Side-chain substitutions in a minibinder against a Sulfitobacter phosphorelay protein

The target is a phosphorelay protein from Sulfitobacter.

Target sequence: MTQLNAKELPDLAKVRGDFFGTLRTSSEQIARHALLAWDGDNVEGINVNLKAAQDTLHRIVGAANRVGLHQLGHTARQCEQAIIGHLSGPDIDLAICPGELIVELDMFVQASNDILQHDA

Starting minibinder sequence: MSRRSFTEEERKALRIMKRFVRYIKSHSDSGSGFLALILLNRNKAAFARGETDLDEFLRNLFRELEENGLDEFKEALIEIIKEA

Computed backbone of the complex, before any changes:
């Protein structure tokens, strides 16, 4: 093996393929967390799941931009910011899962699935 | 996500909830408002899981608001439903 192994040289096909595997797993996790938050009947359960979705989205923003999927990265960032706004807002808002936020998460999952069907 | 898009009944529920949340935040101290939102979310969760339809969701919410001394919120909810 040379000192210039695959990790030291850009391999766009491998990086893109690794991203699609990550996206598939991440979109499934986000969908699960969104459903659990939407179905949730207590403050802790709702917001633990929204936080988990936020963390997953955060990882997608950077990864999508790295492989040139900037619109997907932008959509992920919008969802992440919406969750941050909810979680950092007044405590009274934490008592309910915002329906508009769940719609945004579902739209991100749908966009992710469309990419996985057409580009993977 | 078990749902690809919201049904008309779900969209009506969301419109009612959005306006009711807005009312609660505008017309209550934090204690009463917090309780009203907990009751709303509990009933919304049952509706979201398919355990109730919209009519059952609203009737259960009315009952719980009344049982917890939140009649002002109950009356506001009635007005919101008339306009939805």
């Amino acid at each position: 093996m040379t000192q210039l192994n695959a990790k030291e040289l850009p391999d766009l096909a491998k990086v893109r393929g690794d991203f699609f595997g990550t996206l598939r797993t991440s979109s499934e996790q986000i969908a699960r967390h969104a459903l659990l938050a939407w179905d949730g009947d207590n403050v802790e359960g709702i917001n633990v799941n929204l936080k988990a979705a936020q963390d997953t989205l955060h990882r997608i923003v950077g990864a999508a931009n790295r492989v040139g999927l900037h619109q997907l990265g932008h959509t992920a960032r919008q969802c992440e910011q919406a969750i941050i706004g909810h979680l950092s807002g007044p405590d009274i808002d934490l008592a309910i899962c915002p329906g508009e936020l769940i719609v945004e998460l579902d739209m991100f999952v749908q966009a992710s699935n469309d990419i996985l069907q057409h580009d993977a | 996500m078990s749902r690809r898009s919201f049904t008309e009944e779900e969209r009506k529920a969301l419109r009612i909830m959005k306006r009711f949340v807005r009312y609660i935040k505008s017309h209550s101290d934090s204690g009463s408002g917090f309780l009203a939102l907990i009751l709303l979310n509990r009933n919304k969760a049952a509706f979201a899981r398919g355990e109730t339809d919209l009519d059952e969701f609203l009737r259960n919410l009315f009952r719980e608001l009344e049982e917890n001394g939140l009649d002002e919120f109950k009356e506001a909810l009635i007005e919101i439903i008339k306009e939805a």

All structures and binding effects here are model predictions, and experiments might show something different.

We begin with M1→A/G33→Q/L37→I in the binder, and the modelled interaction gets stronger. In helix 2, L37 lies against target I92, whereas I37 also reaches A95 and I96. Q33 rests on I92, which glycine hardly reached, and A1 meets target E28. Binder V21 and K25 take over from L40 and N41 against I96, and N41 moves its hydrogen bond from the backbone of target G40 to that of A95. Fuller coverage of a hydrophobic patch may explain the gain, though no single substitution can be credited. This variant becomes the reference, the best design so far, on which new variants are built and against which they are judged.

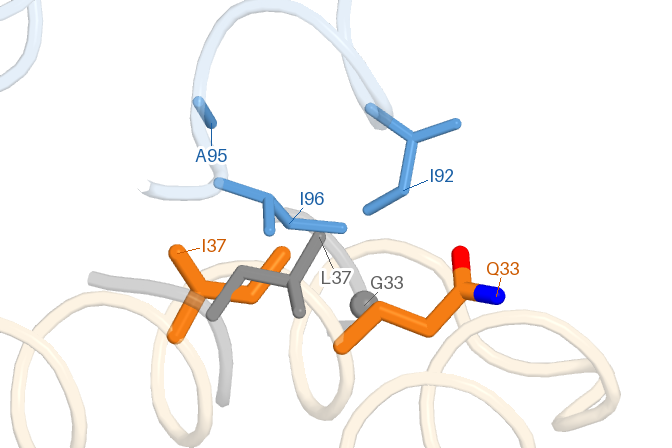
L37→I and G33→Q beside target I92, A95 and I96, with old side chains gray, new ones orange and target residues blue. Here and below, any dashes link polar atoms that lie close in one sampled model; a bond that most other predictions lack is treated as absent in the text.

With R4→Y/F6→Y/E10→Y, the modelled interaction gets much weaker. In the reference, F6 sits in the N-terminal loop against target W38 and V103, while R4 and E10 only graze the target. Tyrosine adds a hydroxyl that may suit this nonpolar site poorly, but the variant has no reliable pose in which to check that.

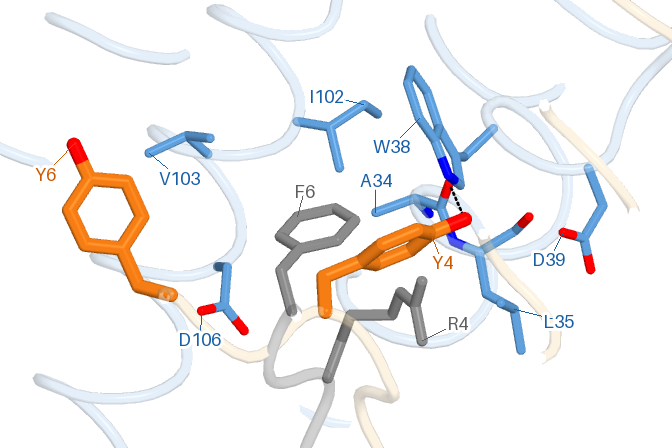
R4→Y and F6→Y near target L35, W38, V103 and D106.

R3→T/K44→T makes the modelled interaction far weaker. K44, in helix 2, hydrogen-bonds to the backbone of target W38 and G40 and lies along W38 and C97; R3 only brushes D106 and Q110. Threonine is probably too short to do the lysine's work, although the complex is too uncertain to show it.

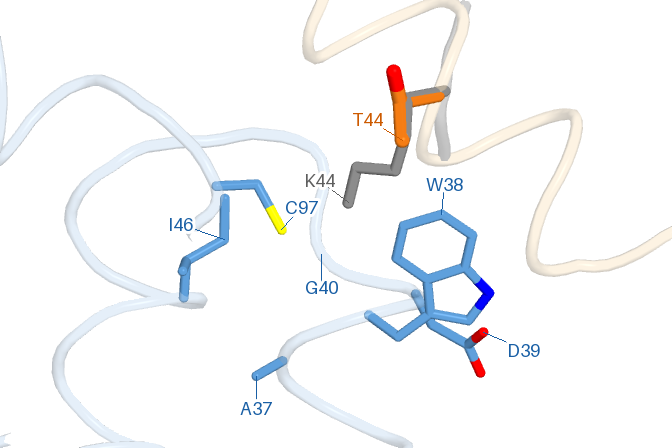
K44→T overlaid on the reference pose, near target W38, G40 and C97.

For F6→I/R42→E/A48→Y, the modelled interaction weakens sharply. Binder F6 and A48 both contact target W38, and R42 is loosely near target D41. Isoleucine removes an aromatic ring, tyrosine may crowd the alanine's site, and glutamate brings negative charge toward an aspartate. No dependable pose emerges to distinguish these possibilities.

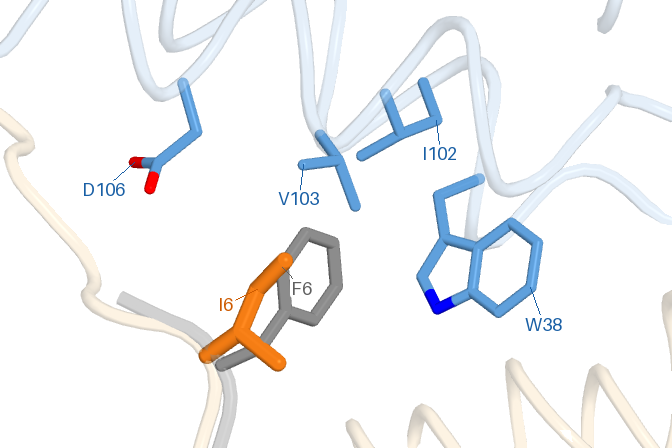
F6→I near target W38, I102, V103 and D106.

The pair F6→Y/R49→Y leaves the modelled interaction much weaker. R49, in helix 2, lies against target D39 and hydrogen-bonds to its backbone. Tyrosine removes a positive charge from this acidic neighborhood, while the loop position again acquires a hydroxyl. Either could explain why the binder can no longer be placed with confidence.

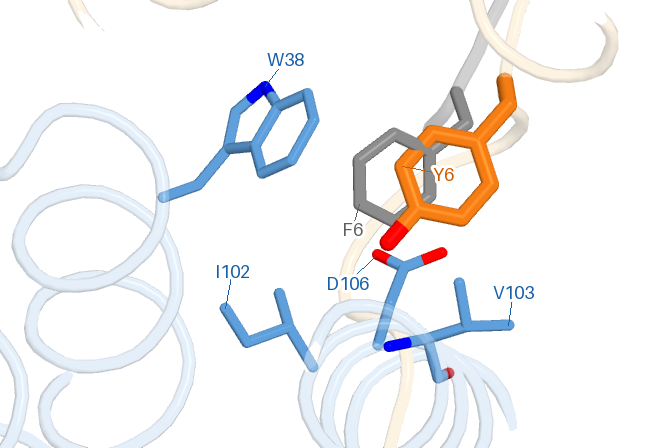
F6→Y overlaid on the reference pose, near target W38, I102 and V103.

After S5→D/E10→K, the modelled interaction is far weaker. Both binder positions are peripheral: S5 skims target D106 and Q110, and E10 skims W38. An aspartate near D106 could be repelled, but such faint contacts do not explain the loss of a reliable pose.

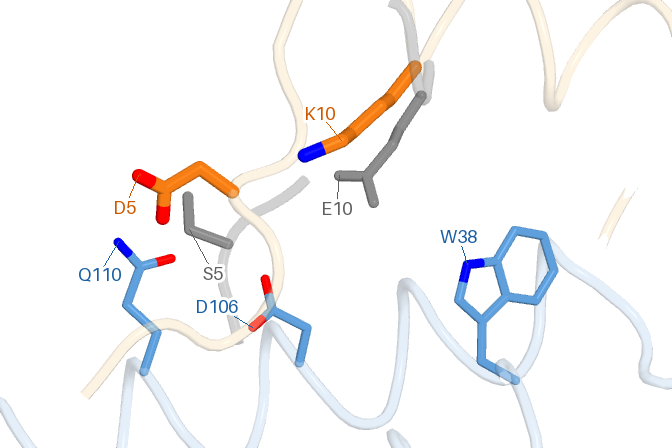
S5→D and E10→K near target W38, D106 and Q110.

I37→L/A45→R/R49→Y weakens the modelled interaction greatly, leaving its geometry uncertain. Position 37 returns to leucine, which covered less of the patch at target I92, A95 and I96 in the starting design. A45, against target D41, becomes a long arginine, and the charge beside D39 is removed. The new arginine might seem a good partner for D41, but it does not rescue this combination.

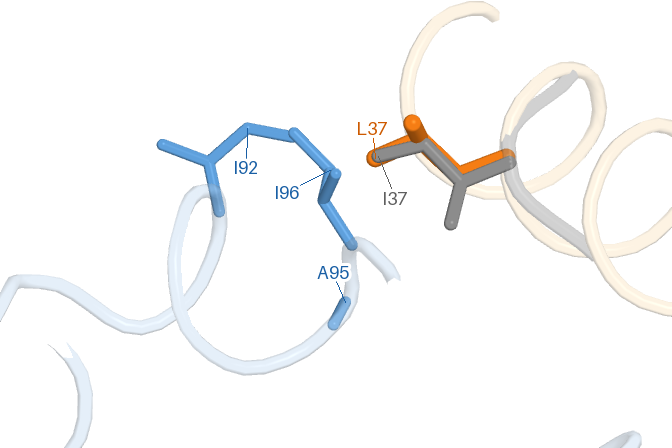
I37→L overlaid on the reference pose, near target I92, A95 and I96.

Under M17→F/F47→N, the modelled interaction becomes much weaker. M17 in helix 1 and F47 in helix 2 both press against target W38. One trades a flexible chain for a rigid ring, the other a ring for a small polar amide. The nonpolar cradle for the tryptophan is plausibly disrupted, though no trustworthy pose shows how.

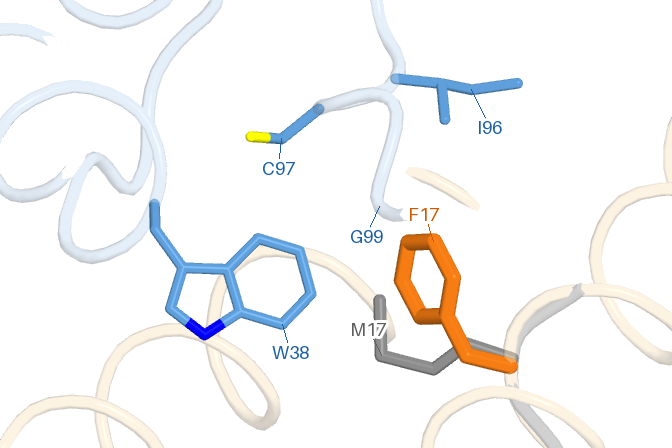
M17→F near target W38, I96, C97 and G99.

F6→R/K18→N/F34→M gives a far weaker modelled interaction. The reference has F6 on target W38 and V103, K18 in a salt bridge with E100, and F34 over D91, I92 and A95. The variant puts charge into a nonpolar site, removes an ion pair and replaces a broad ring with a thin chain. Its placement is too doubtful to say which matters most.

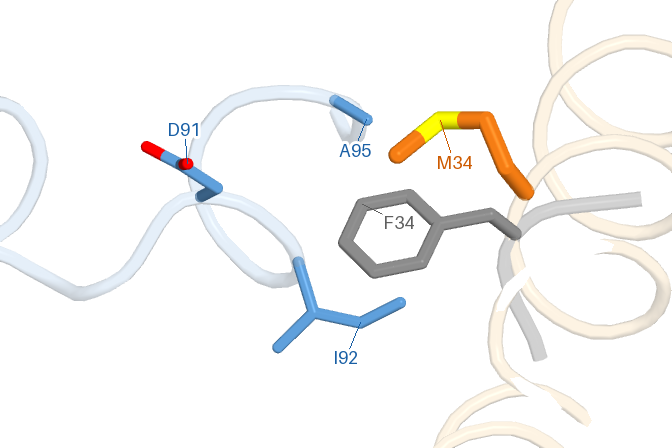
F34→M near target D91, I92 and A95.

With A1→V/E10→K/R49→H, the modelled interaction falls off steeply, and no convincing pose remains. Binder A1 touches target E28, and E10 is at the fringe of W38. Histidine is shorter than arginine and mostly neutral, so it may serve target D39 poorly. However, E10→K has also appeared in another much weaker variant and could contribute.

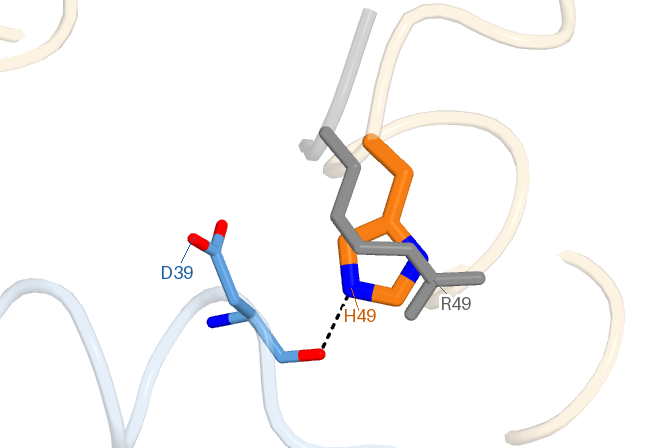
R49→H beside target D39.

F6→L/Q33→V/K44→E renders the modelled interaction much weaker. Leucine offers less surface to target W38 and V103, and valine has less reach toward I92. Glutamate at 44 cannot donate the lysine's hydrogen bonds to the backbone of W38 and G40, and carbonyl oxygens should repel it. This is inference, since the variant's pose is unresolved.

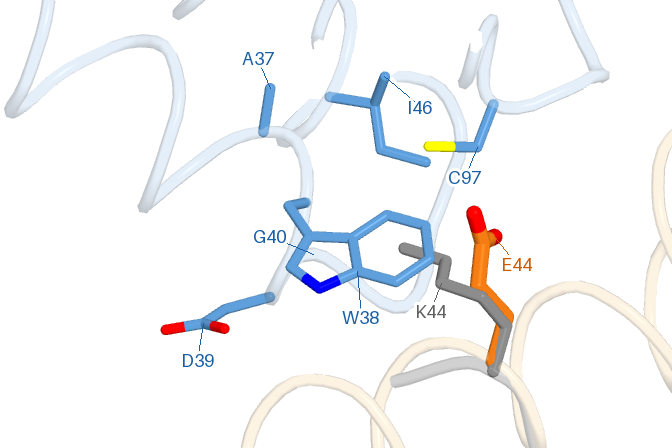
K44→E overlaid on the reference pose, near target W38, G40 and C97.

For S2→L/R3→Y/A48→V, the modelled interaction is far weaker. S2 has no lasting contact, R3 lies loosely near target D106, and A48 sits against W38. Losing the positive charge or forcing a branched side chain against the tryptophan could be costly, but there is no credible pose to consult.

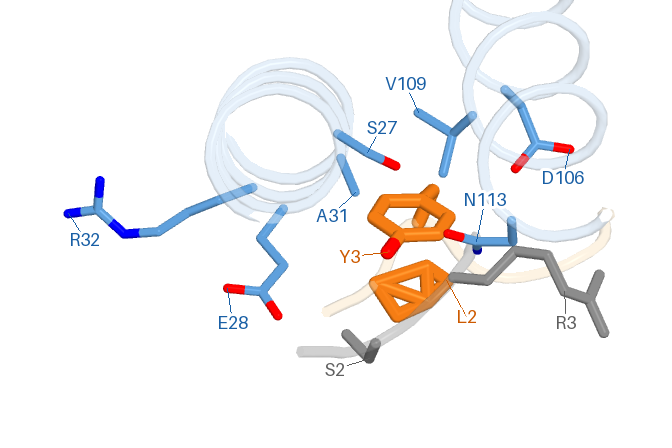
R3→Y and S2→L overlaid on the reference pose, near target E28, A31 and D106.

R11→Y/R49→K makes the modelled interaction stronger. R11, in helix 1, has no lasting target contact, whereas Y11 rests on target V103. K49 stays against D39 and keeps the positive charge, though the arginine's backbone hydrogen bond is gone. Binder E10 also gains a hydrogen bond to W38. The added nonpolar contact is a plausible source of the gain, but it is not tested alone. Both substitutions enter the reference.

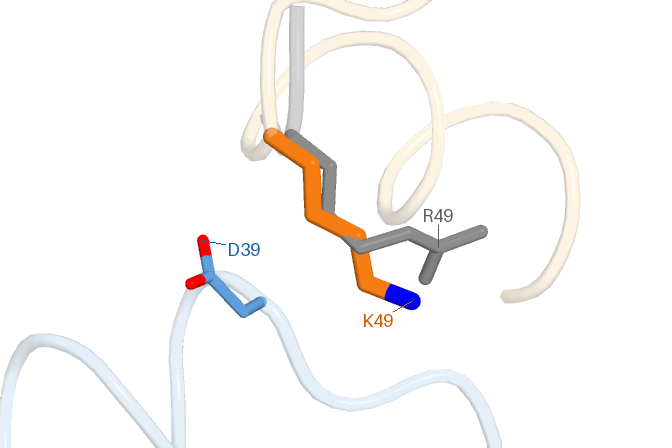
R49→K beside target D39.

With K44→R/A45→S, the modelled interaction grows stronger. R44 preserves the lysine's hydrogen bonds to the backbone of target W38 and G40, and its contact with W38 and C97. S45 remains against target D41, and its hydroxyl adds a hydrogen bond to the backbone of D39. Binder N41 now touches target D41, while E10 loses its bond to W38. Small or flexible hydrogen-bond donors seem to suit this exposed backbone, and the pair is carried forward.

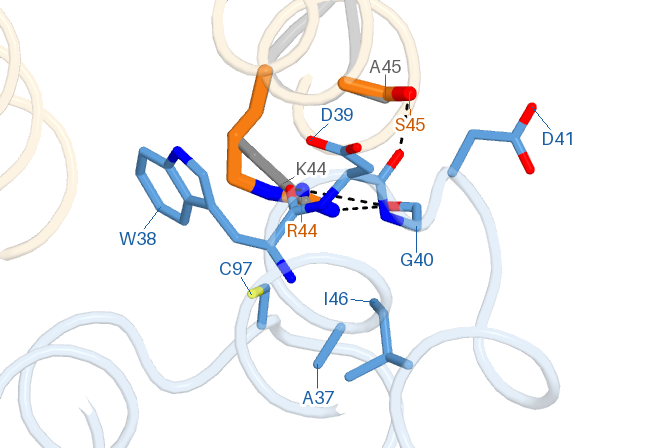
K44→R and A45→S near target W38, D39, G40, D41 and C97.

Given L14→M/A48→G, the modelled interaction gets weaker. L14, in helix 1, contacts target W38 and G99; M14 keeps W38 but exchanges G99 for I102. G48 scarcely reaches W38, where alanine made firm contact. The binder's loop contacts also shift: R4 meets L35, F6 leaves V103 for target A34 and L35, and R3 comes off D106. A looser fit around the tryptophan may be responsible, and glycine also tends to destabilize helices. The reference stands.

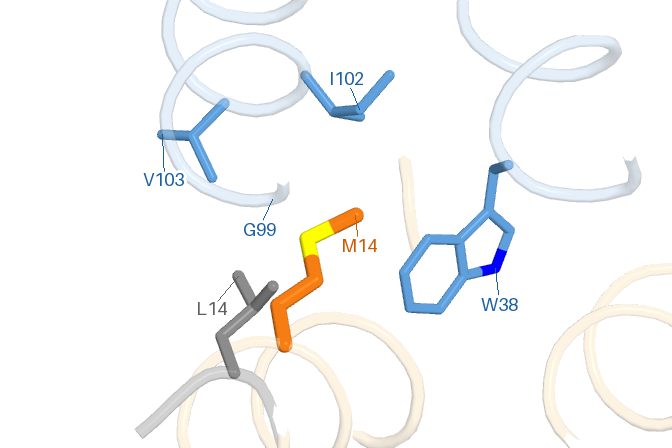
L14→M near target W38, G99, I102 and V103.

F34→W/N41→H/R44→V leaves the modelled interaction far weaker, with no well-defined pose. Tryptophan may be too large for the site over target D91, I92 and A95, and histidine may not reproduce the hydrogen bond from N41 to the A95 backbone. Valine's side chain cannot bond to the backbone of W38 or G40, which fits the pattern seen with threonine and glutamate at 44.

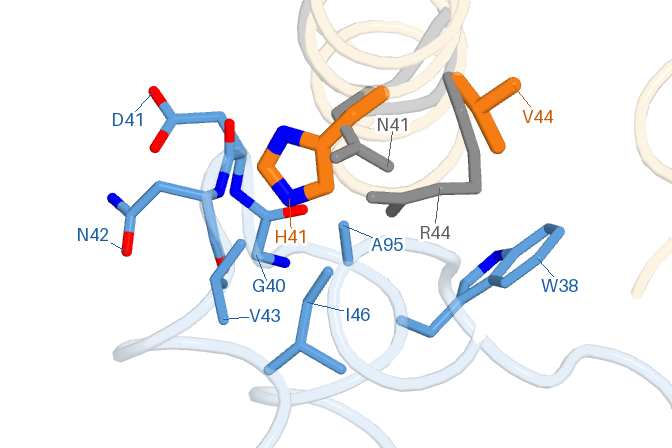
R44→V and N41→H overlaid on the reference pose, near target W38, G40, D41 and A95.

The modelled interaction under Y11→V/N41→H/S45→N is much weaker. Valine may fall short of target V103. Binder N41 and S45 both touch target D41 and bond to the backbone of A95 and D39 respectively, so larger replacements could upset a close polar fit. The pose is too uncertain to confirm either idea.

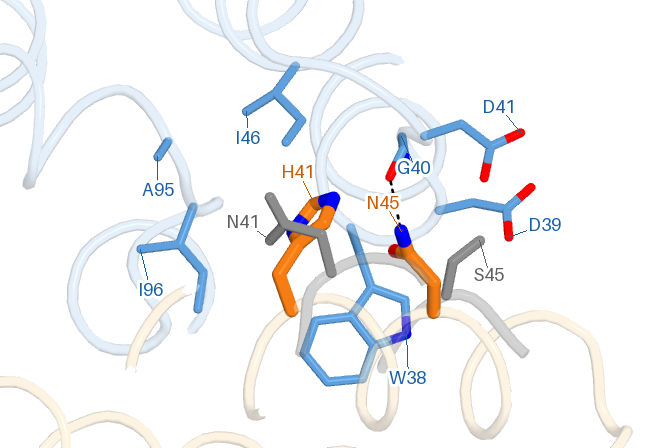
N41→H and S45→N near target D39, D41 and A95.

A13→G/K18→D weakens the modelled interaction greatly. Position 13 makes no steady contact before or after, though glycine may loosen helix 1. K18 forms a salt bridge with target E100, whereas D18 touches G99 and hydrogen-bonds to the backbone of G99 and E100. Binder R4 gains L35, but R3 leaves D106 and K25 leaves I92. The new hydrogen bonds apparently cannot offset the losses, which include swapping an attractive charge for a repulsive one.

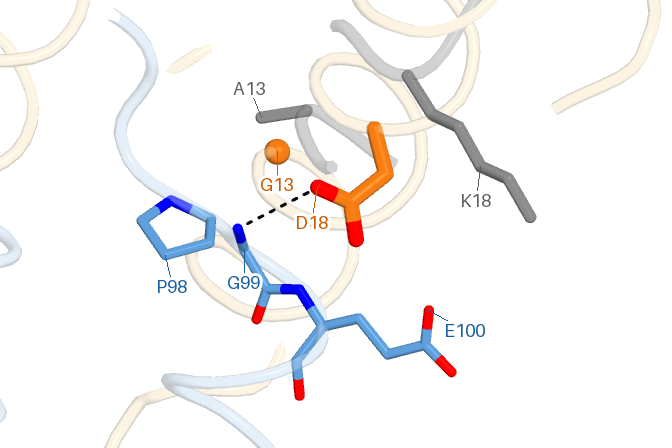
K18→D and A13→G near target P98, G99 and E100.

The best design overall carries M1→A/R11→Y/G33→Q/L37→I/K44→R/A45→S/R49→K. Its modelled interaction is much stronger than that of the starting design, and its interface is predicted with confidence.

Final sequence: ASRRSFTEEEYKALRIMKRFVRYIKSHSDSGSQFLAIILLNRNRSAFAKGETDLDEFLRNLFRELEENGLDEFKEALIEIIKEA

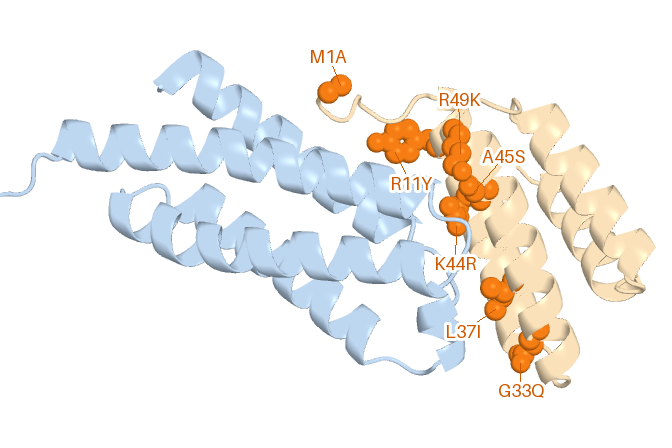
The whole final complex, with the target pale blue, the binder pale orange and side chains that differ from the start as orange spheres.

The predictions favor a binder that covers two hydrophobic regions. Around target W38 and V103, they favor aromatic rings at binder positions 6, 11 and 47, leucine at 14, methionine at 17 and a small alanine at 48. Over target I92, A95 and I96, they favor V21, Q33, F34 and I37.

Polar contacts frame these regions. The target's backbone from W38 to G40 appears to suit a long, positive donor at binder 44 and a small hydroxyl at 45, while binder N41 bonds to the A95 backbone. Positive side chains face the target's acids: R3 at D106, K18 at E100, K25 at D93 and K49 near D39.

The predictions disfavor variants with acidic residues at 18 or 44, short side chains at 44, uncharged rings at 49, replacements for F6, or either more or less bulk at 48. Since every substitution comes with others, these are preferences inferred from combinations, and none is established for a position alone.